The binder covered a largely hydrophobic surface near the C-terminus of YdfG, an NADP-dependent 3-hydroxy acid dehydrogenase from Fusobacteriaceae. Helices rich in leucine and isoleucine formed most of this surface, with loops and basic side chains around it. Nothing was tested at the bench: the structures and all effects on binding were predictions of a model.

Target sequence: MKNALITGATSGIGASFARRLGKEKYNLYITGRRVEIIEKLACDLRKKYNIKVTVMLVDFTLPQEVDNFLKKIEMIPFDFLINNVGFGHKKKFFDDTYKKQNEMIEAHIISFCKITHLVSKNMIDNKRGNIINVSSLAGFSPTSFNHLYSATKSFIITFTESLHLELSSFGIRVQVLCPGFTRSDFHNSLDIKEKTFKNRGLIRWMDPDKVTTLSLKSLNKKGGLYIPGLSNKIIYIIVKILPKRLYYFLAKKIKI

Starting binder sequence: SSKEDLVDFLLSDDLFEKFKEAIKNDADAEEFKKLFYEFKKELRKYVKDNDSGINDKEIVVILAFILLAAGGIITEDDFKELVKRL

Backbone model:
Amino acid sequence: MKNALITGATSGIGASFARRLGKEKYNLYITGRRVEIIEKLACDLRKKYNIKVTVMLVDFTLPQEVDNFLKKIEMIPFDFLINNVGFGHKKKFFDDTYKKQNEMIEAHIISFCKITHLVSKNMIDNKRGNIINVSSLAGFSPTSFNHLYSATKSFIITFTESLHLELSSFGIRVQVLCPGFTRSDFHNSLDIKEKTFKNRGLIRWMDPDKVTTLSLKSLNKKGGLYIPGLSNKIIYIIVKILPKRLYYFLAKKIKI
Amino acid sequence: SSKEDLVDFLLSDDLFEKFKEAIKNDADAEEFKKLFYEFKKELRKYVKDNDSGINDKEIVVILAFILLAAGGIITEDDFKELVKRL
């Protein structure tokens, strides 16, 4: 019996991974905060793929909820882990309370590390497993008003690349997925307008199903860093080769 | 200056327009690779012919600026300023 854990399953990428792994007949453990959205997803997945779907309501910014969640899953052997909990908060450094900023650290770093540590122990013992940690192009490209989002996404990148190097000898496939802008079916329920998802030069919005299809194809070939979409790969290369002083000049001028 | 002349050369080049079209039309990696190498070759020839003092690393950075400009990320004035700061 194959089990998969998907955190942040109500987002476009998370929901897309749930559909992909459901099609592969994984029994799913999905997390989210919004009961109506996640229960509808679970119902659709059970009906479409004839699989078990366990819904777990967890706020990953709250340490006690995370500890309770870890106790509930500690005896479950997962064959696939998708870490996709993440949120953005684009604000000037001093315009936001530290409590709000700390919530991003709790979710993106602390909860992420605890879940990965717990789940990977069984994968190491069984010498098999798959881990996809969802980061962002923002992890390579710090901009104004995005200090913690970029920093925490950079943490996920470095952490996951180190795990890839360490765990590959155990037959465990590990990927850090670094998408650019991605459309979310989830945002349609919030009346987000079509123009929000329009392409602009090298800034290309991707369908989450294409992102997750490419992610899984890449994981089957090789683990490590994966950037879906040619325009995103181009942006990554440019950011990588720019001298820092020129990057800082550029980053002050562009709005993303 | 020689850097301003270089930028004017690059912005007037047919390959700059080809980059803009390739991005607009979602060209594949092979088409981008071909355009990139053609522009790199042309830029190297210009740099040698004008004794500009621009090295191979700087050529690659200038090609990155061209992609940003053709991709609408920076303006042509931004491109001029970035080359001056190089």

The binder had 86 residues, and every residue numbered 200 or above in what follows belongs to the target. At the start, binder A29 and F32 in helix 3 lay against target L230, with F32 also reaching I234. Helix 4 covered the target from I238 to L246, and helix 5 lay along F249 and K253. A script chose the replacements, and each mutant was made from and compared with the incumbent, the best design up to that point.

The first mutant combined D28->M with I73->W and was predicted to be harmful. Both positions lay in binder loops, where D28 had only grazed target L230 and I73 had rested against L202 and I254. The mutant could not be placed on the target with confidence. A bulky indole may have fitted poorly in the space used by isoleucine, but the two replacements could not be judged separately.

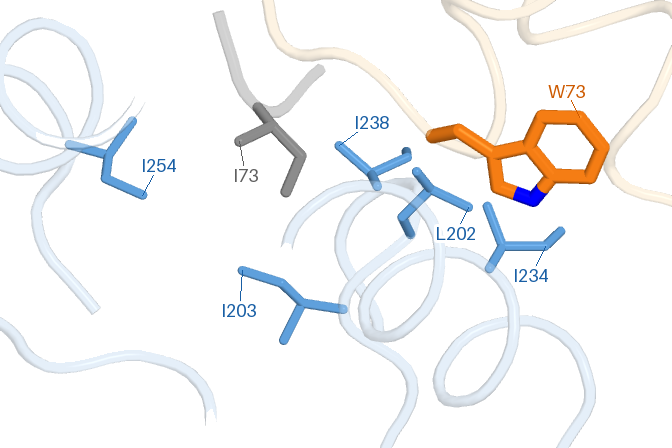
I73->W near target L202, I203 and I254, with the mutant laid onto the earlier pose; in the close-ups the old side chain is gray, the new one orange and the target's residues blue. Only one of the repeated predictions is pictured each time, with dashes for its possible hydrogen bonds; the discussion ignores those that don't recur across predictions.

With I73->V and L86->F, computed binding went down. Valine shortened the side chain that had met target L202 and I254, while phenylalanine enlarged the binder's terminal residue, which had formed a hydrogen bond to R245 through its backbone. No reliable pose emerged, so it remained unclear which change mattered.

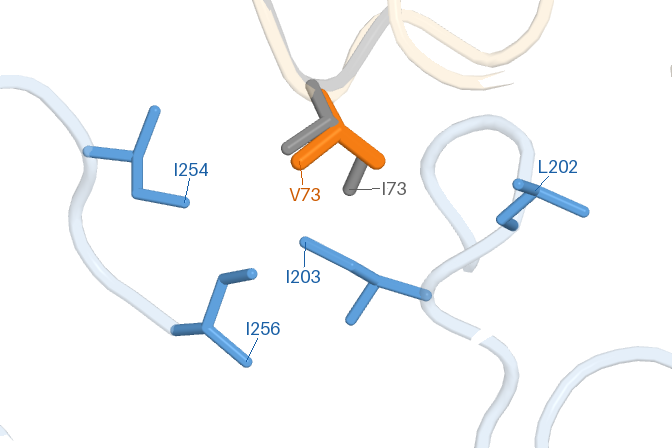
I73->V beside target L202, I203, I254 and I256.

L82->A, in helix 5, was predicted to be harmless, though it offered no gain and was not kept. Like the leucine, the alanine touched target F249, and it also met L250. Elsewhere, binder F65 reached L250 and L67 reached I238, which suggested that nearby packing could make up for the smaller side chain.

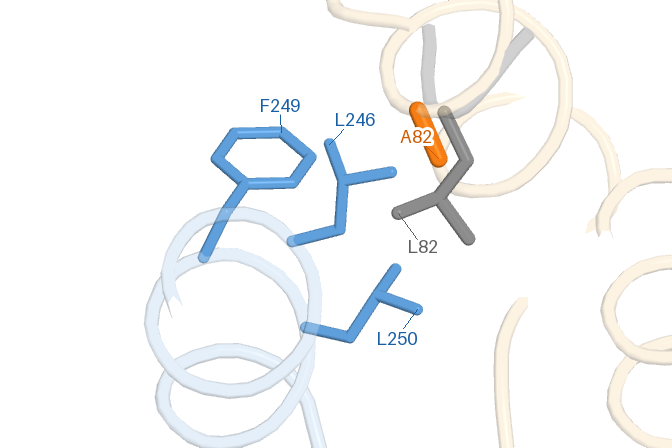
L82->A with target L246, F249 and L250.

A29->F was predicted to boost binding greatly. In helix 3, the alanine had touched only target L230, whereas the phenylalanine extended to K233 and I237 as well. The ring probably covered hydrophobic surface that a methyl group could not reach, including the aliphatic stem of the lysine. Neighboring contacts rearranged: binder I23 left G201 and gained I234, the K24 backbone formed a hydrogen bond to R204, and D26 switched its salt bridge from R204 to K210. At the other end, binder L86 lost its hydrogen bond to R245. This mutant became the incumbent.

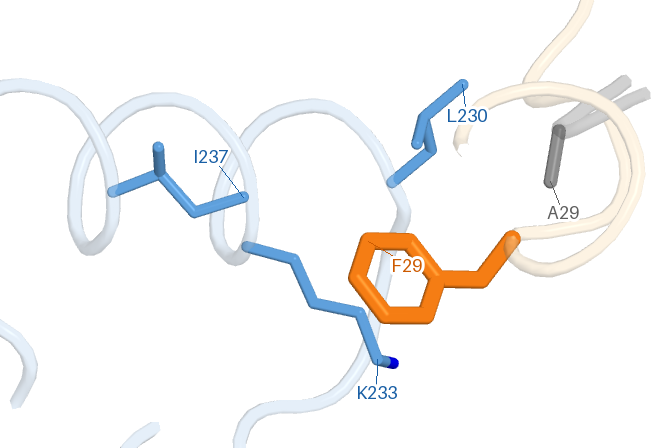
A29->F with target L230, K233 and I237.

The predicted effect of L82->A together with R85->M was negative. In the incumbent, L82 had packed against target F249 and L250, but the alanine made only glancing contact with L246 and F249, although binder F65 picked up L250. M85, also in helix 5, preserved the arginine's backbone hydrogen bond to R245 and its packing on L246 and F249. Thinner packing at position 82 was a plausible cause, but an uncertain one, since the same replacement had been tolerated alone in the starting design.

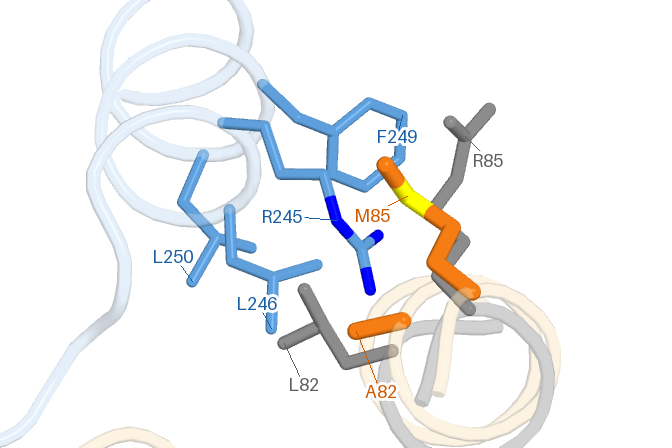
R85->M and L82->A facing target R245, L246, F249 and L250.

Computed binding went down sharply for the mutant carrying D26->A and F32->V. The loop residue D26 had formed a salt bridge with target K210 and a hydrogen bond to the backbone of L230, neither of which an alanine side chain can make. Valine offered much less surface than the F32 ring that had covered L230 and I234. The model found no dependable arrangement for the complex, and either loss could have been responsible.

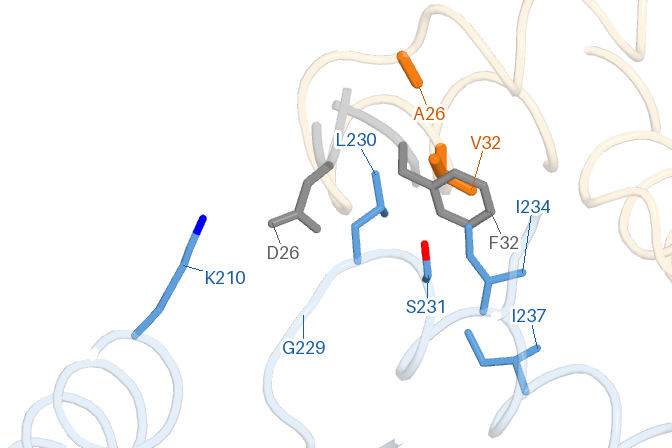
F32->V and D26->A near target K210, L230 and I234.

D78->K was predicted to diminish binding. The aspartate in helix 5 had paired with target K253, whereas the lysine made no lasting contact with the target. Binder E81 and L82 also came away from F249, and R85 lost its backbone hydrogen bond to R245. Replacing an ion pair with like charges probably loosened the helix along its length.

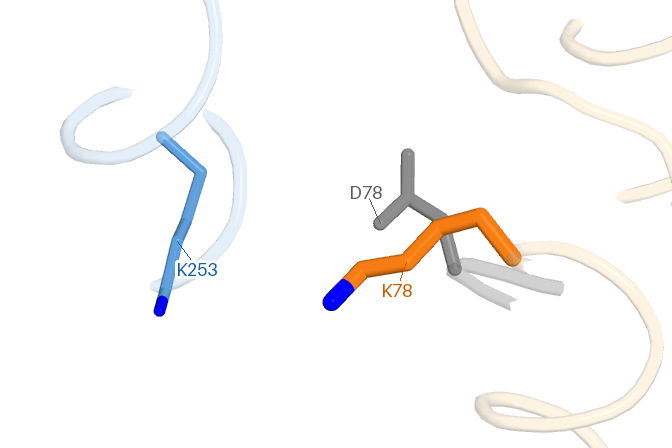
D78->K opposite target K253.

D26->W combined with D78->W was predicted to be very harmful. The aspartates had been the partners of target K210 and K253, respectively, and without them the binder had no trustworthy placement. Tryptophan removed the charge and added bulk at each site, and the shares of those effects were unresolved.

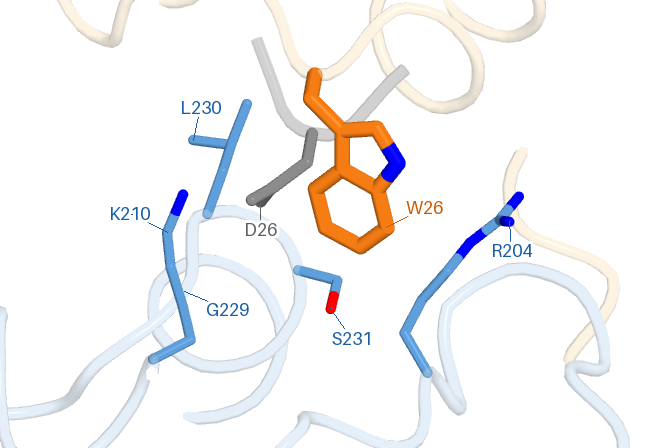
D26->W near target R204, K210 and L230.

V61->T, in helix 4, left computed binding essentially unchanged. Threonine has nearly the shape of valine and rested on target P243 in the same way, so the hydroxyl appeared to be tolerated there. Binder E81 lost contact with F249 and R85 with L246, at no evident cost. The incumbent was retained.

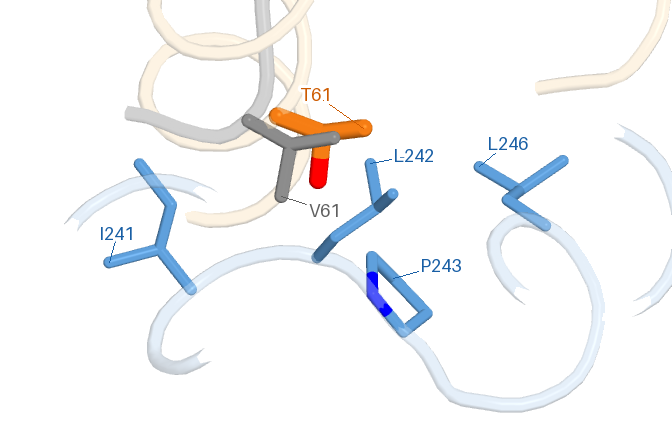
V61->T beside target I241, L242, P243 and L246.

For F65->W with L67->I, the predicted effect was strongly negative. Both lay in helix 4 at the hydrophobic center of the interface, F65 against target L242 and L246, and L67 against I234 and I238. The mutant yielded no credible pose. Because both replacements remained hydrophobic, shape was the likelier problem, whether from the larger ring, the branching of isoleucine next to the backbone, or both.

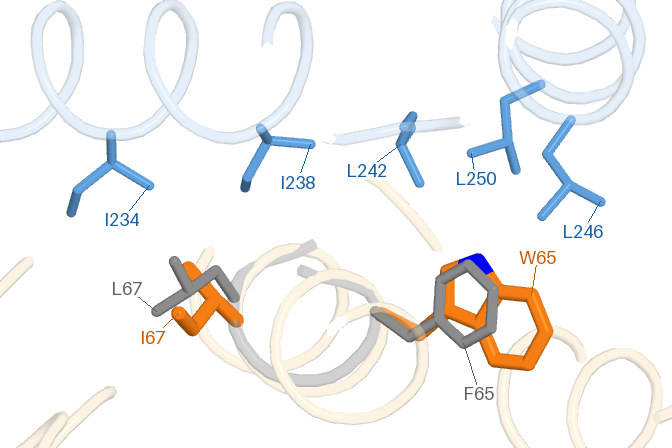
L67->I and F65->W among target I234, I238, L242, L246 and L250.

The pair F32->Q and L86->D was predicted to diminish binding severely. Glutamine put a polar amide where the ring had packed on target L230 and I234, and aspartate added charge at a terminus that had only brushed R245 and L246. The binding mode could not be resolved. F32 had been the more engaged residue and was thus the stronger suspect, although it was never replaced alone.

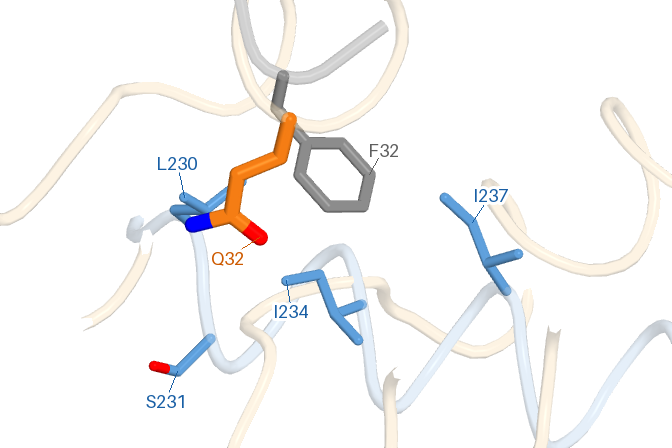
F32->Q near target L230, I234 and I237, with the mutant laid onto the earlier pose.

Computed binding went down with F29->D. The ring's packing on target L230, K233 and I237 gave way to salt bridges with R204 and K210, and the binder shifted on the target. Binder I23 left L202 and I234 for G201, F32 also met G201, and the backbone hydrogen bond to R204 passed from K24 to A27. The new ion pairs apparently did not repay the lost hydrophobic contact, consistent with the earlier advantage of phenylalanine over alanine.

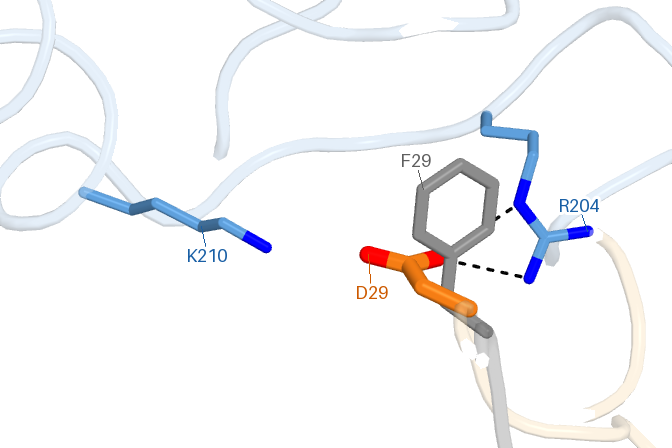
F29->D with target R204 and K210, with the old binder laid onto the new pose.

F65->Y was predicted to be harmful. Phenylalanine had packed against target L242 and L246, but tyrosine scarcely reached them. In helix 5, binder E81 lost F249, and R85 lost both L246 and its hydrogen bond to R245. The added hydroxyl was probably ill suited to this leucine-lined site, where it would take up room and find few polar partners.

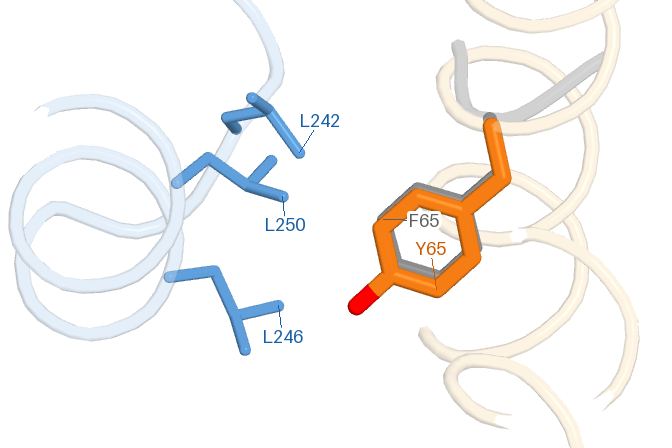
F65->Y with target L242, L246 and L250.

K57->R and R85->M together had a positive predicted effect. Neither lysine nor arginine at position 57, in helix 4, engaged the target steadily. M85 retained the backbone hydrogen bond to R245 and the packing on L246 and F249, while binder I73 lost a contact with I203. Methionine may have suited that nonpolar patch without bringing a positive charge near R245. However, the contacts showed no clear gain, and R85->M had also been present in the poorer mutant with L82->A, so neither replacement could be credited individually. Both were carried into the new incumbent.

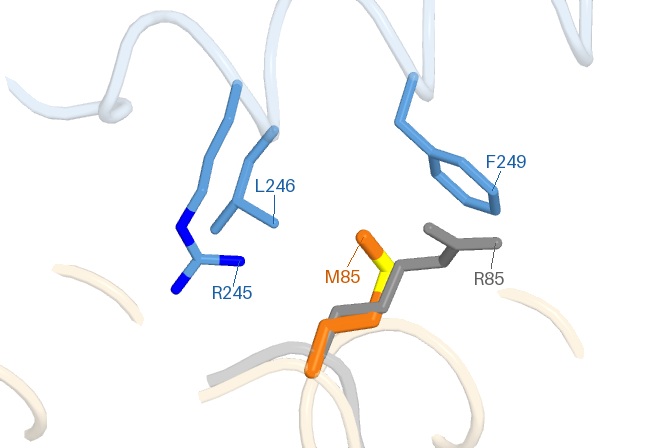
R85->M with target R245, L246 and F249.

D26->V was predicted to diminish binding. Valine gave up the salt bridge with target K210 and the hydrogen bond to the L230 backbone, keeping only a faint touch on L230. Binder I23 lost L202 and I234, and K24 lost its hydrogen bond to R204. Although F29 regained L230 and I73 regained I203, the result suggested that the aspartate helped hold this loop and the adjoining end of helix 2 against the target.

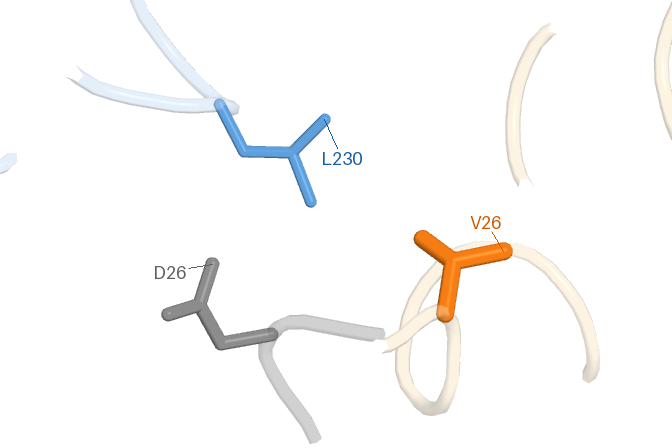
D26->V beside target L230, with the old binder laid onto the new pose.

V60->L, in helix 4, was predicted to be helpful, and the mutant became the incumbent. The valine had packed on target I241, whereas the leucine hardly touched it, so the contacts did not explain the gain. Leucine's greater preference for helices was one possible reason.

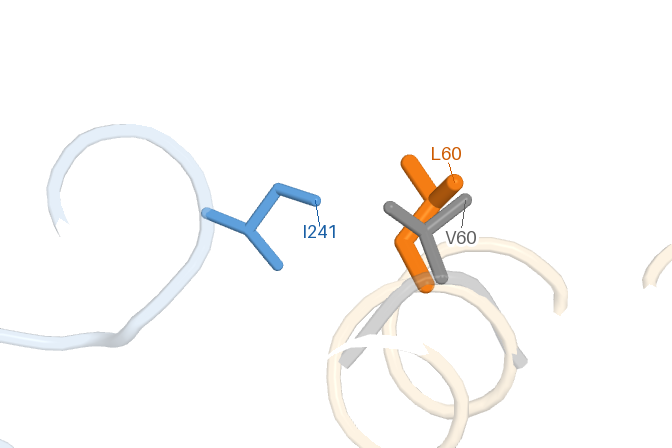
V60->L beside target I241.

The best design overall carried A29->F, K57->R, V60->L and R85->M. Its predicted binding was far better than that of the starting design, and its interface was modelled with confidence.

Final binder sequence: SSKEDLVDFLLSDDLFEKFKEAIKNDADFEEFKKLFYEFKKELRKYVKDNDSGINDREILVILAFILLAAGGIITEDDFKELVKML

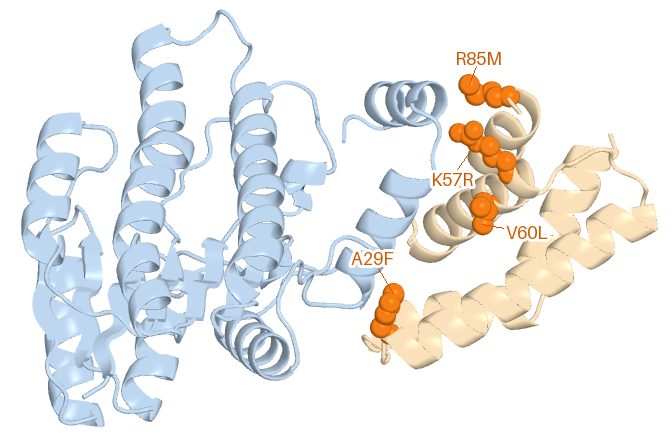
The whole final complex, with the target pale blue, the binder pale orange and the side chains that differ from the start as orange spheres.

Taken together, the predictions favored a closely fitted hydrophobic center with acidic residues at its edges. The clearest preferences were for phenylalanine at binder position 29, over target K233 and I237, and at position 65, against L242 and L246, and for aspartate at positions 26 and 78, opposite K210 and K253. Binder F32, L67 and I73 supplied further nonpolar packing on L230, I234, I238 and L202, though they were changed only in pairs with other residues. Leucine was preferred to valine at 60, and methionine at 85 was favored in combination with arginine at 57. Position 61 accepted threonine, and position 82 accepted alanine in the starting design. The predictions argued against a charge at 29, a ring hydroxyl at 65, and removing or reversing the charges that faced the target's lysines, and no mutant that introduced tryptophan fared well.